Scientist: The target is a DNA-binding transcriptional regulator of the ArsR family, possibly one domain of it.

Target sequence: MTKPVAARLCRSVTTASDLLKLIANANRLALVCYLMEQEAQVGELEAELRIPQPSLSQQLSILREAGAIACRRDGKTMIYSVADPRVEQIVLRLREIFDGLEDVTGRNGGNRPSSGVMPDLMPDLMFD

Starting binder: SSSEEILEILEELLLQGIAILMKEHMEYLKELRARYEGKDDDDSRIELEERAEKYFDKKTDALFEIFEKAVIAVEEAEES

Colleague: However plausible they sound, all the structures and binding effects here are computed, not measured.

Scientist: Do the binder substitutions Glu5 to Arg, Glu8 to Lys, Ala34 to Asp and Glu75 to Ile damage binding?

Colleague: They don't; predicted binding improves greatly, making this the baseline. The binder shifts, and Asp34 in its first helix forms a new salt bridge with target Arg50. In the second helix, Ile75 meets target Cys10 as glutamate did, but is a more natural nonpolar partner. Arg5 and Lys8 make no lasting contact. No substitution can take sole credit.

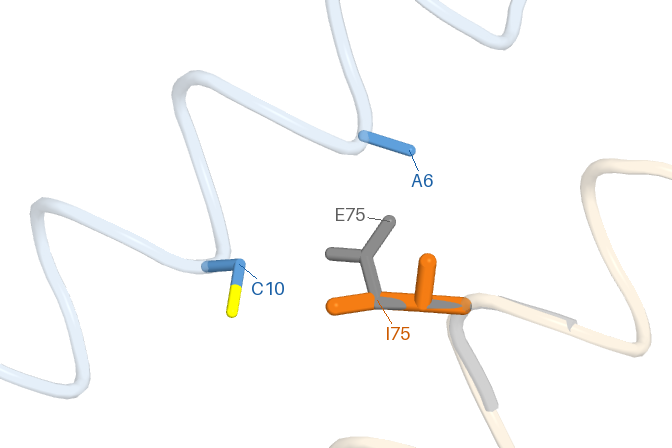
Glu75 to Ile near target Ala6 and Cys10, with the old binder overlaid on the new pose, the old side chain gray, the new orange and target residues blue. Dashes in these pictures mark polar contacts in a single prediction; a bond that most other predictions lack is treated as absent in the text.

Scientist: Is the variant with Glu24 to Val, Arg33 to His, Phe64 to Trp and Glu68 to Tyr worse at binding?

Colleague: Yes, it is predicted to be far worse, with no reliable placement to inspect. It gives up Arg33's hydrogen bonds to target Asn27 and the Leu49 and Arg50 backbone, and Glu68's salt bridge with target Lys21. Tryptophan may also crowd the spot where Phe64 rests on target Leu20, Lys21 and Ala24.

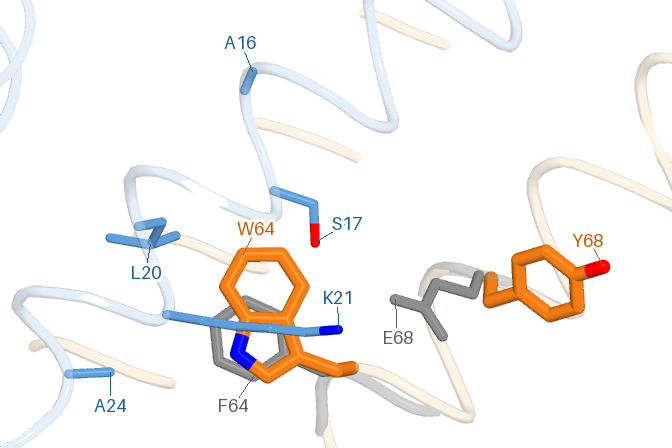
Phe64 to Trp and Glu68 to Tyr, overlaid on the earlier pose near target Leu20, Lys21 and Ala24.

Scientist: Does Asp34 to Ser, with Glu37 to Leu, Glu49 to Trp and Phe64 to Tyr, lose or gain affinity?

Colleague: It loses a great deal of predicted affinity. Asp34 and the loop residue Glu37 both surrender salt bridges to target Arg50, and Arg33 loses hydrogen bonds. Binder Asp40 picks up Arg50, Trp49 reaches target Asn27, Ile51 and Pro52, and Tyr64 bonds to the target backbone, but these apparently don't compensate.

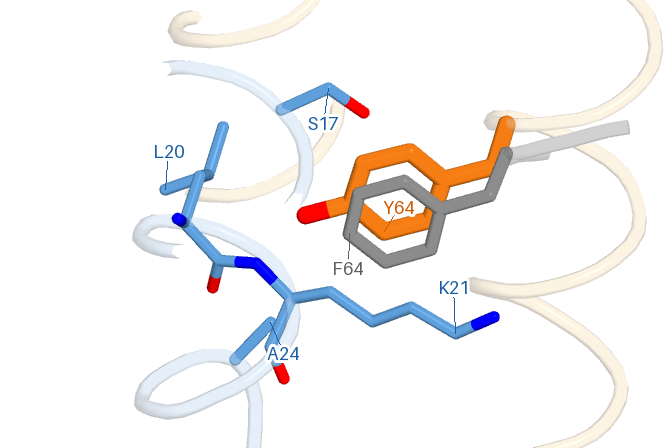
Phe64 to Tyr beside target Ser17, Leu20, Lys21 and Ala24.

Scientist: With Ile18 to Leu, His25 to Trp and Arg51 to Glu, does it bind less well?

Colleague: Yes, far less well in the prediction, and its position is uncertain. In the baseline, Ile18 lies against target Leu20 and Ala24, His25 touches target Ala26, and Arg51 has no regular partner. Leucine's different branching might fit poorly, but the cause is unresolved.

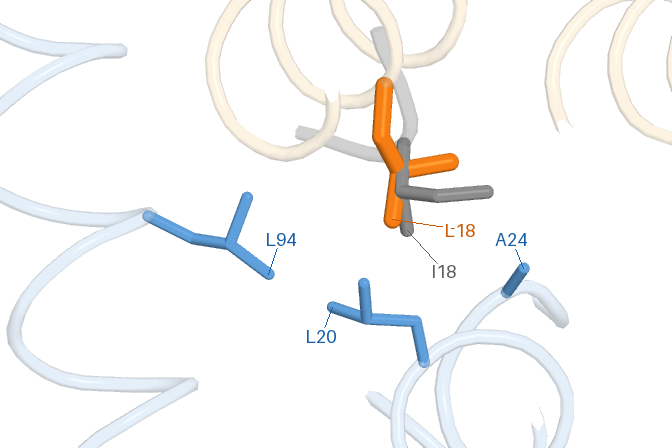
Ile18 to Leu near target Leu20, Ala24 and Leu94.

Scientist: How do Glu24 to Gln, Glu37 to Ala, Phe64 to Ile and Glu79 to Ala affect recognition?

Colleague: Predicted recognition looks essentially the same, so the baseline stays. Ile64 still covers target Leu20 and Lys21, and a shift brings binder Leu15 against target Arg93 and Ile97. Position 64 apparently needn't be aromatic, and Glu37's salt bridge seems dispensable here.

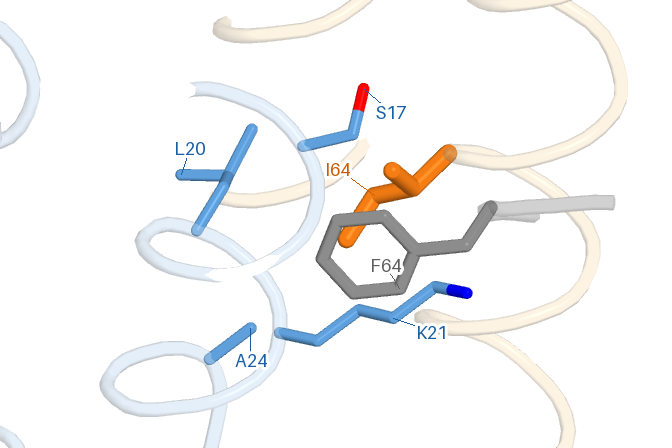
Phe64 to Ile beside target Ser17, Leu20, Lys21 and Ala24.

Scientist: What do Glu12 to Trp, Gln16 to Ile, Phe64 to Gln and Ile75 to Trp do to the complex's strength?

Colleague: They weaken it sharply in the prediction, and the binder sits differently. Positions 12 and 16 lose target Arg93 and Ile97, while Trp75 leaves target Cys10 for Lys3. Gln64 abandons target Leu20 and hydrogen bonds to Thr14 and Ser17, suggesting that a polar side chain holds the original patch poorly.

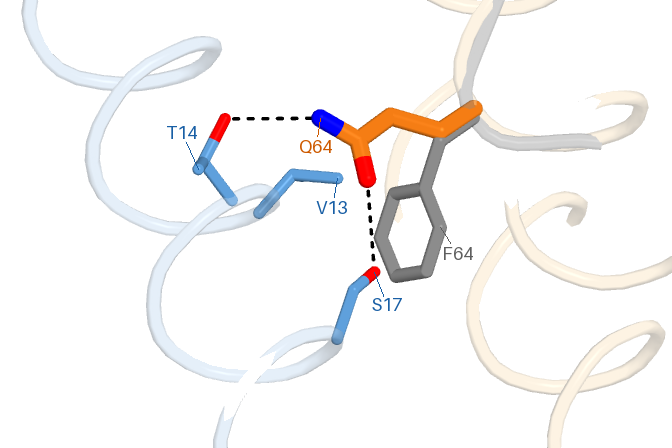
Phe64 to Gln near target Val13, Thr14 and Ser17, with the old binder overlaid on the new pose.

Scientist: Do Glu11 to Leu, Met22 to Leu and His25 to Trp harm binding?

Colleague: No, predicted binding improves, and this becomes the baseline. All sit in the first helix. Leu11 settles against target Ala16 and Met122, where glutamate only grazed Ala16. Leu22 keeps methionine's contacts with target Ala24, Asn25 and Leu29 and adds Phe98, while Trp25 spans target Asn25 and Ala26. Broader nonpolar coverage is the likely benefit. Trp25 also appeared in an earlier losing variant, so its companions matter.

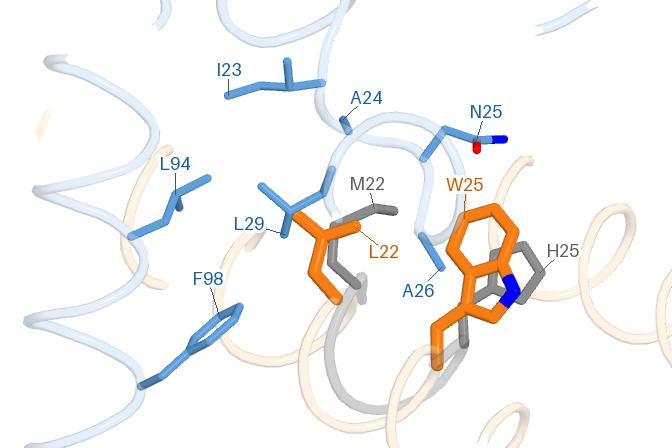
Met22 to Leu and His25 to Trp near target Ala24, Asn25, Ala26, Leu29 and Phe98.

Scientist: Is the variant with Ser3 to Ala, Gln16 to Glu and Lys23 to Leu a poorer binder?

Colleague: No, it is predicted to be equivalent, and isn't kept. Leu23 loses lysine's salt bridge with target Glu102 but still touches Phe98 and Leu101, so the hydrocarbon part may be what counts. Glu16 only brushes target Ile97.

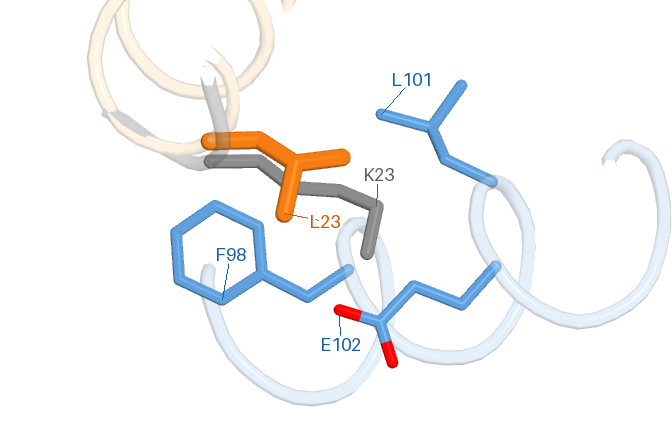
Lys23 to Leu beside target Phe98, Leu101 and Glu102.

Scientist: Is affinity lost or gained with Lys8 to Arg, Leu22 to Val and Arg45 to Tyr?

Colleague: Neither, as modelled, so the baseline stands. The shorter Val22 retains target Ala24 and Leu29 but loses Asn25 and Phe98. Arg8 trades contact with target Phe127 for a salt bridge with Asp120, perhaps offsetting that. Position 45 remains peripheral.

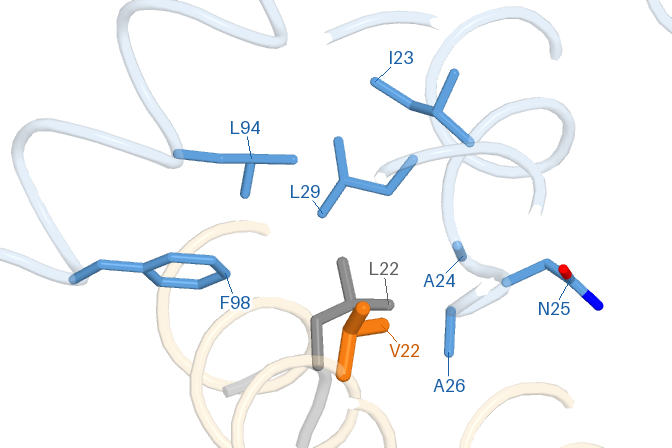
Leu22 to Val near target Ala24, Asn25, Leu29 and Phe98.

Scientist: Does Ser3 to Ala, with Glu12 to Tyr and Leu14 to Gln, bind less well?

Colleague: No, it is expected to bind about as well, leaving the baseline unchanged. Tyr12 removes a negative charge near target Asp120 and touches Met118, while polar Gln14 largely lets go of target Leu20. A gain and a loss may cancel.

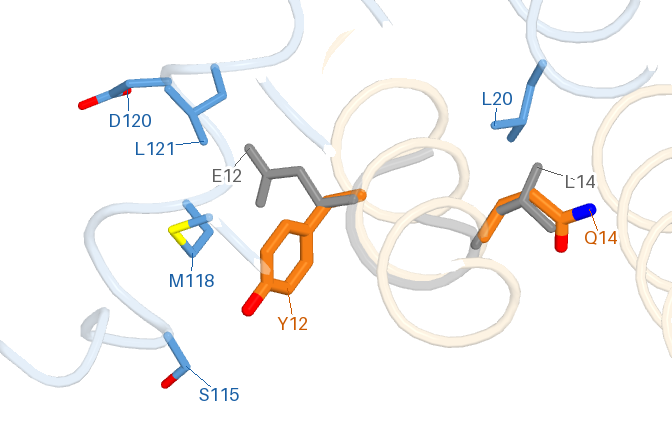
Glu12 to Tyr and Leu14 to Gln near target Leu20, Met118 and Asp120.

Scientist: What happens to recognition with Glu12 to Pro, Lys23 to Arg, Phe64 to Tyr and Phe67 to Tyr?

Colleague: Predicted recognition suffers badly. Arg23 keeps target Phe98 but loses Leu101 and Glu102, and binder Leu7, Leu11 and Leu22 lose contacts too. Proline could distort the first helix. The tyrosines stay near target Leu20 and Val13, but bring hydroxyls to largely nonpolar surfaces, which may also cost something.

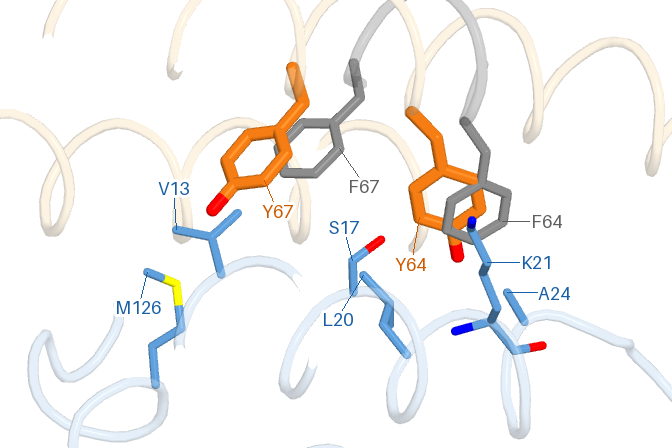
Phe64 to Tyr and Phe67 to Tyr near target Val13, Leu20 and Lys21.

Scientist: What do Glu4 to Ser, Leu7 to Val and Leu29 to Phe do to the complex's strength?

Colleague: Nothing notable is predicted, so they aren't carried forward. Ser4 leaves target Leu9, while Val7 keeps it and swaps Val13 for Met122. Phe29 lies more fully against target Ala26 and Asn27 than leucine did, without evident net benefit.

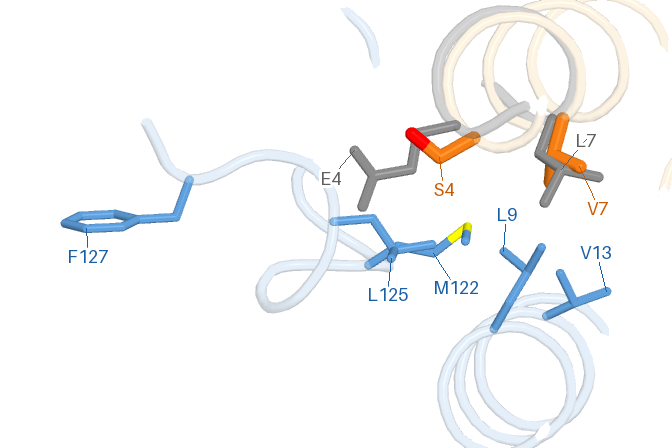
Leu7 to Val and Glu4 to Ser near target Leu9, Val13, Met122 and Leu125.

Scientist: Do Glu12 to Gln, Gln16 to Lys and Ile20 to Val damage binding?

Colleague: They don't; predicted binding is stable, and the baseline remains. Gln12 removes the like charge near target Asp120, Lys16 loosens contact with target Ile97, and Val20 still reaches target Leu101. These positions appear to allow modest changes.

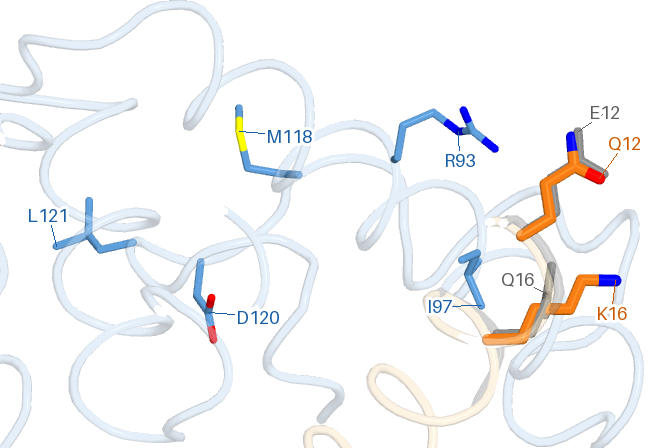
Glu12 to Gln and Gln16 to Lys near target Arg93, Ile97 and Asp120.

Scientist: Is the variant with Leu14 to Phe, Ala19 to Gln and Asp34 to Tyr worse at binding?

Colleague: Yes, far worse by prediction, with no trustworthy arrangement emerging. Ala19 sits against target Ile97 and Phe98, where a longer, polar side chain may not fit. Phe14 could crowd target Leu20, and Tyr34 cannot form the salt bridge with target Arg50. Any of these might contribute.

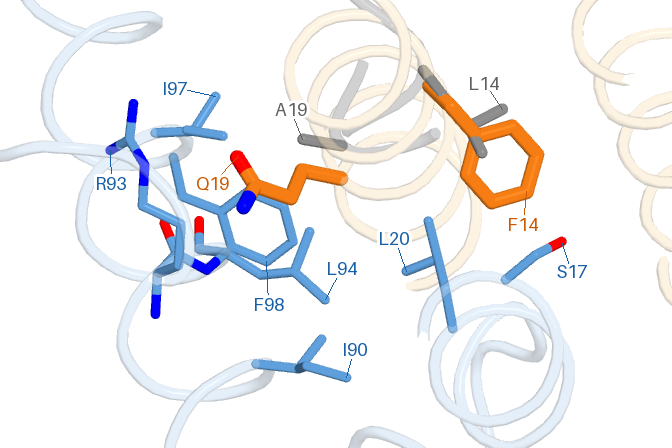
Ala19 to Gln and Leu14 to Phe, overlaid on the earlier pose near target Leu20, Ile97 and Phe98.

Scientist: Does Leu7 to Phe, with Trp25 to Tyr, Leu29 to Lys and Glu68 to Tyr, lose or gain affinity?

Colleague: It loses heavily in predicted affinity. Phe7 keeps target Leu9 and Val13, but Tyr25 loses target Asn25, Lys29 finds no partner, and Tyr68 exchanges the salt bridge with target Lys21 for a hydrogen bond to Ser17. The binder shifts, pulling its Met26 off target Leu29 and Ala30, so the damage may be spread widely.

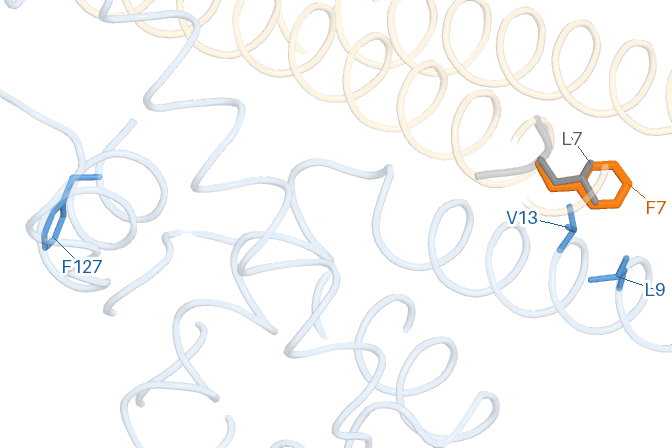
Leu7 to Phe beside target Leu9, Val13 and Phe127.

Scientist: With Gln16 to Phe, Trp25 to Asn and Arg33 to Trp, does it bind less well?

Colleague: Yes, less well in the prediction. Phe16 adds target Leu101, but the small Asn25 scarcely reaches target Ala26. Trp33 touches target Arg50 without arginine's hydrogen bonds, and binder Asp34 loses its salt bridge as the binder shifts. The extra nonpolar contact apparently can't repay those losses.

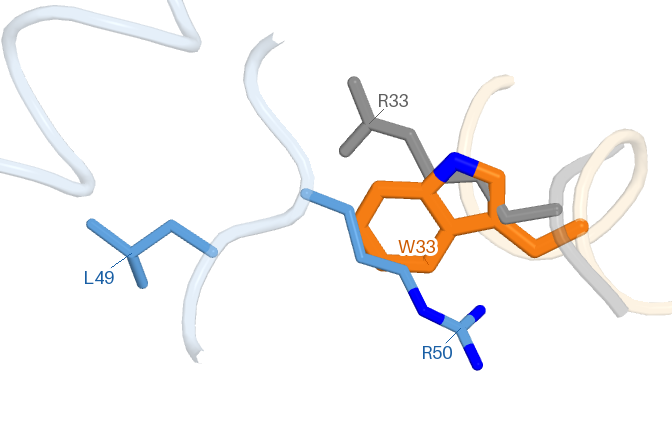
Arg33 to Trp near target Leu49 and Arg50, with the old binder overlaid on the new pose.

Scientist: Which design comes out best overall?

Colleague: The one carrying Arg5, Lys8, Leu11, Leu22, Trp25, Asp34 and Ile75. It is predicted to bind far better than the start, with a confidently modelled interface.

Final binder: SSSERILKILLELLLQGIAILLKEWMEYLKELRDRYEGKDDDDSRIELEERAEKYFDKKTDALFEIFEKAVIAVIEAEES

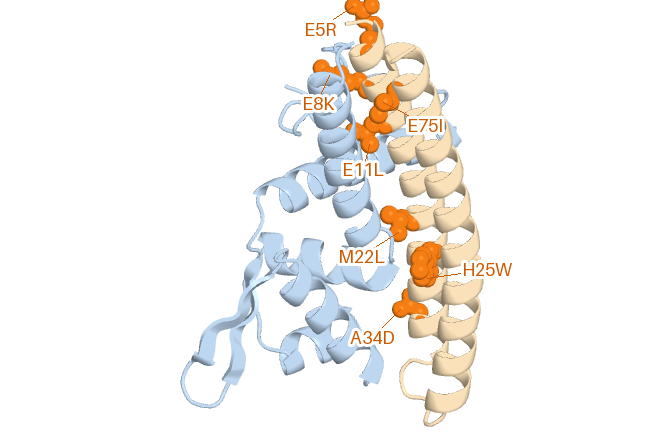
The final complex, with the target pale blue, the binder pale orange and side chains that differ from the start as orange spheres.

Scientist: What does this target want from a binder?

Colleague: The predictions favor a nonpolar first-helix face: Leu11, Leu15 and Ile18 around target Ala16 and Leu20, a small Ala19 against target Ile97 and Phe98, and Leu22, Trp25 and Met26 over the target's Ala24 to Ala30 stretch. On the second helix, they favor phenylalanine or isoleucine at 64, facing target Leu20, with Phe67 against target Val13. At the edges, they favor Arg33 for hydrogen bonding, Asp34 opposite target Arg50 and Glu68 opposite target Lys21.

Because substitutions come in groups, individual blame is uncertain. Still, the predictions argue against polar or larger residues at 64, bulk at 19, proline within the first helix, and replacing Arg33, Asp34 or Glu68 with residues that cannot keep their polar contacts.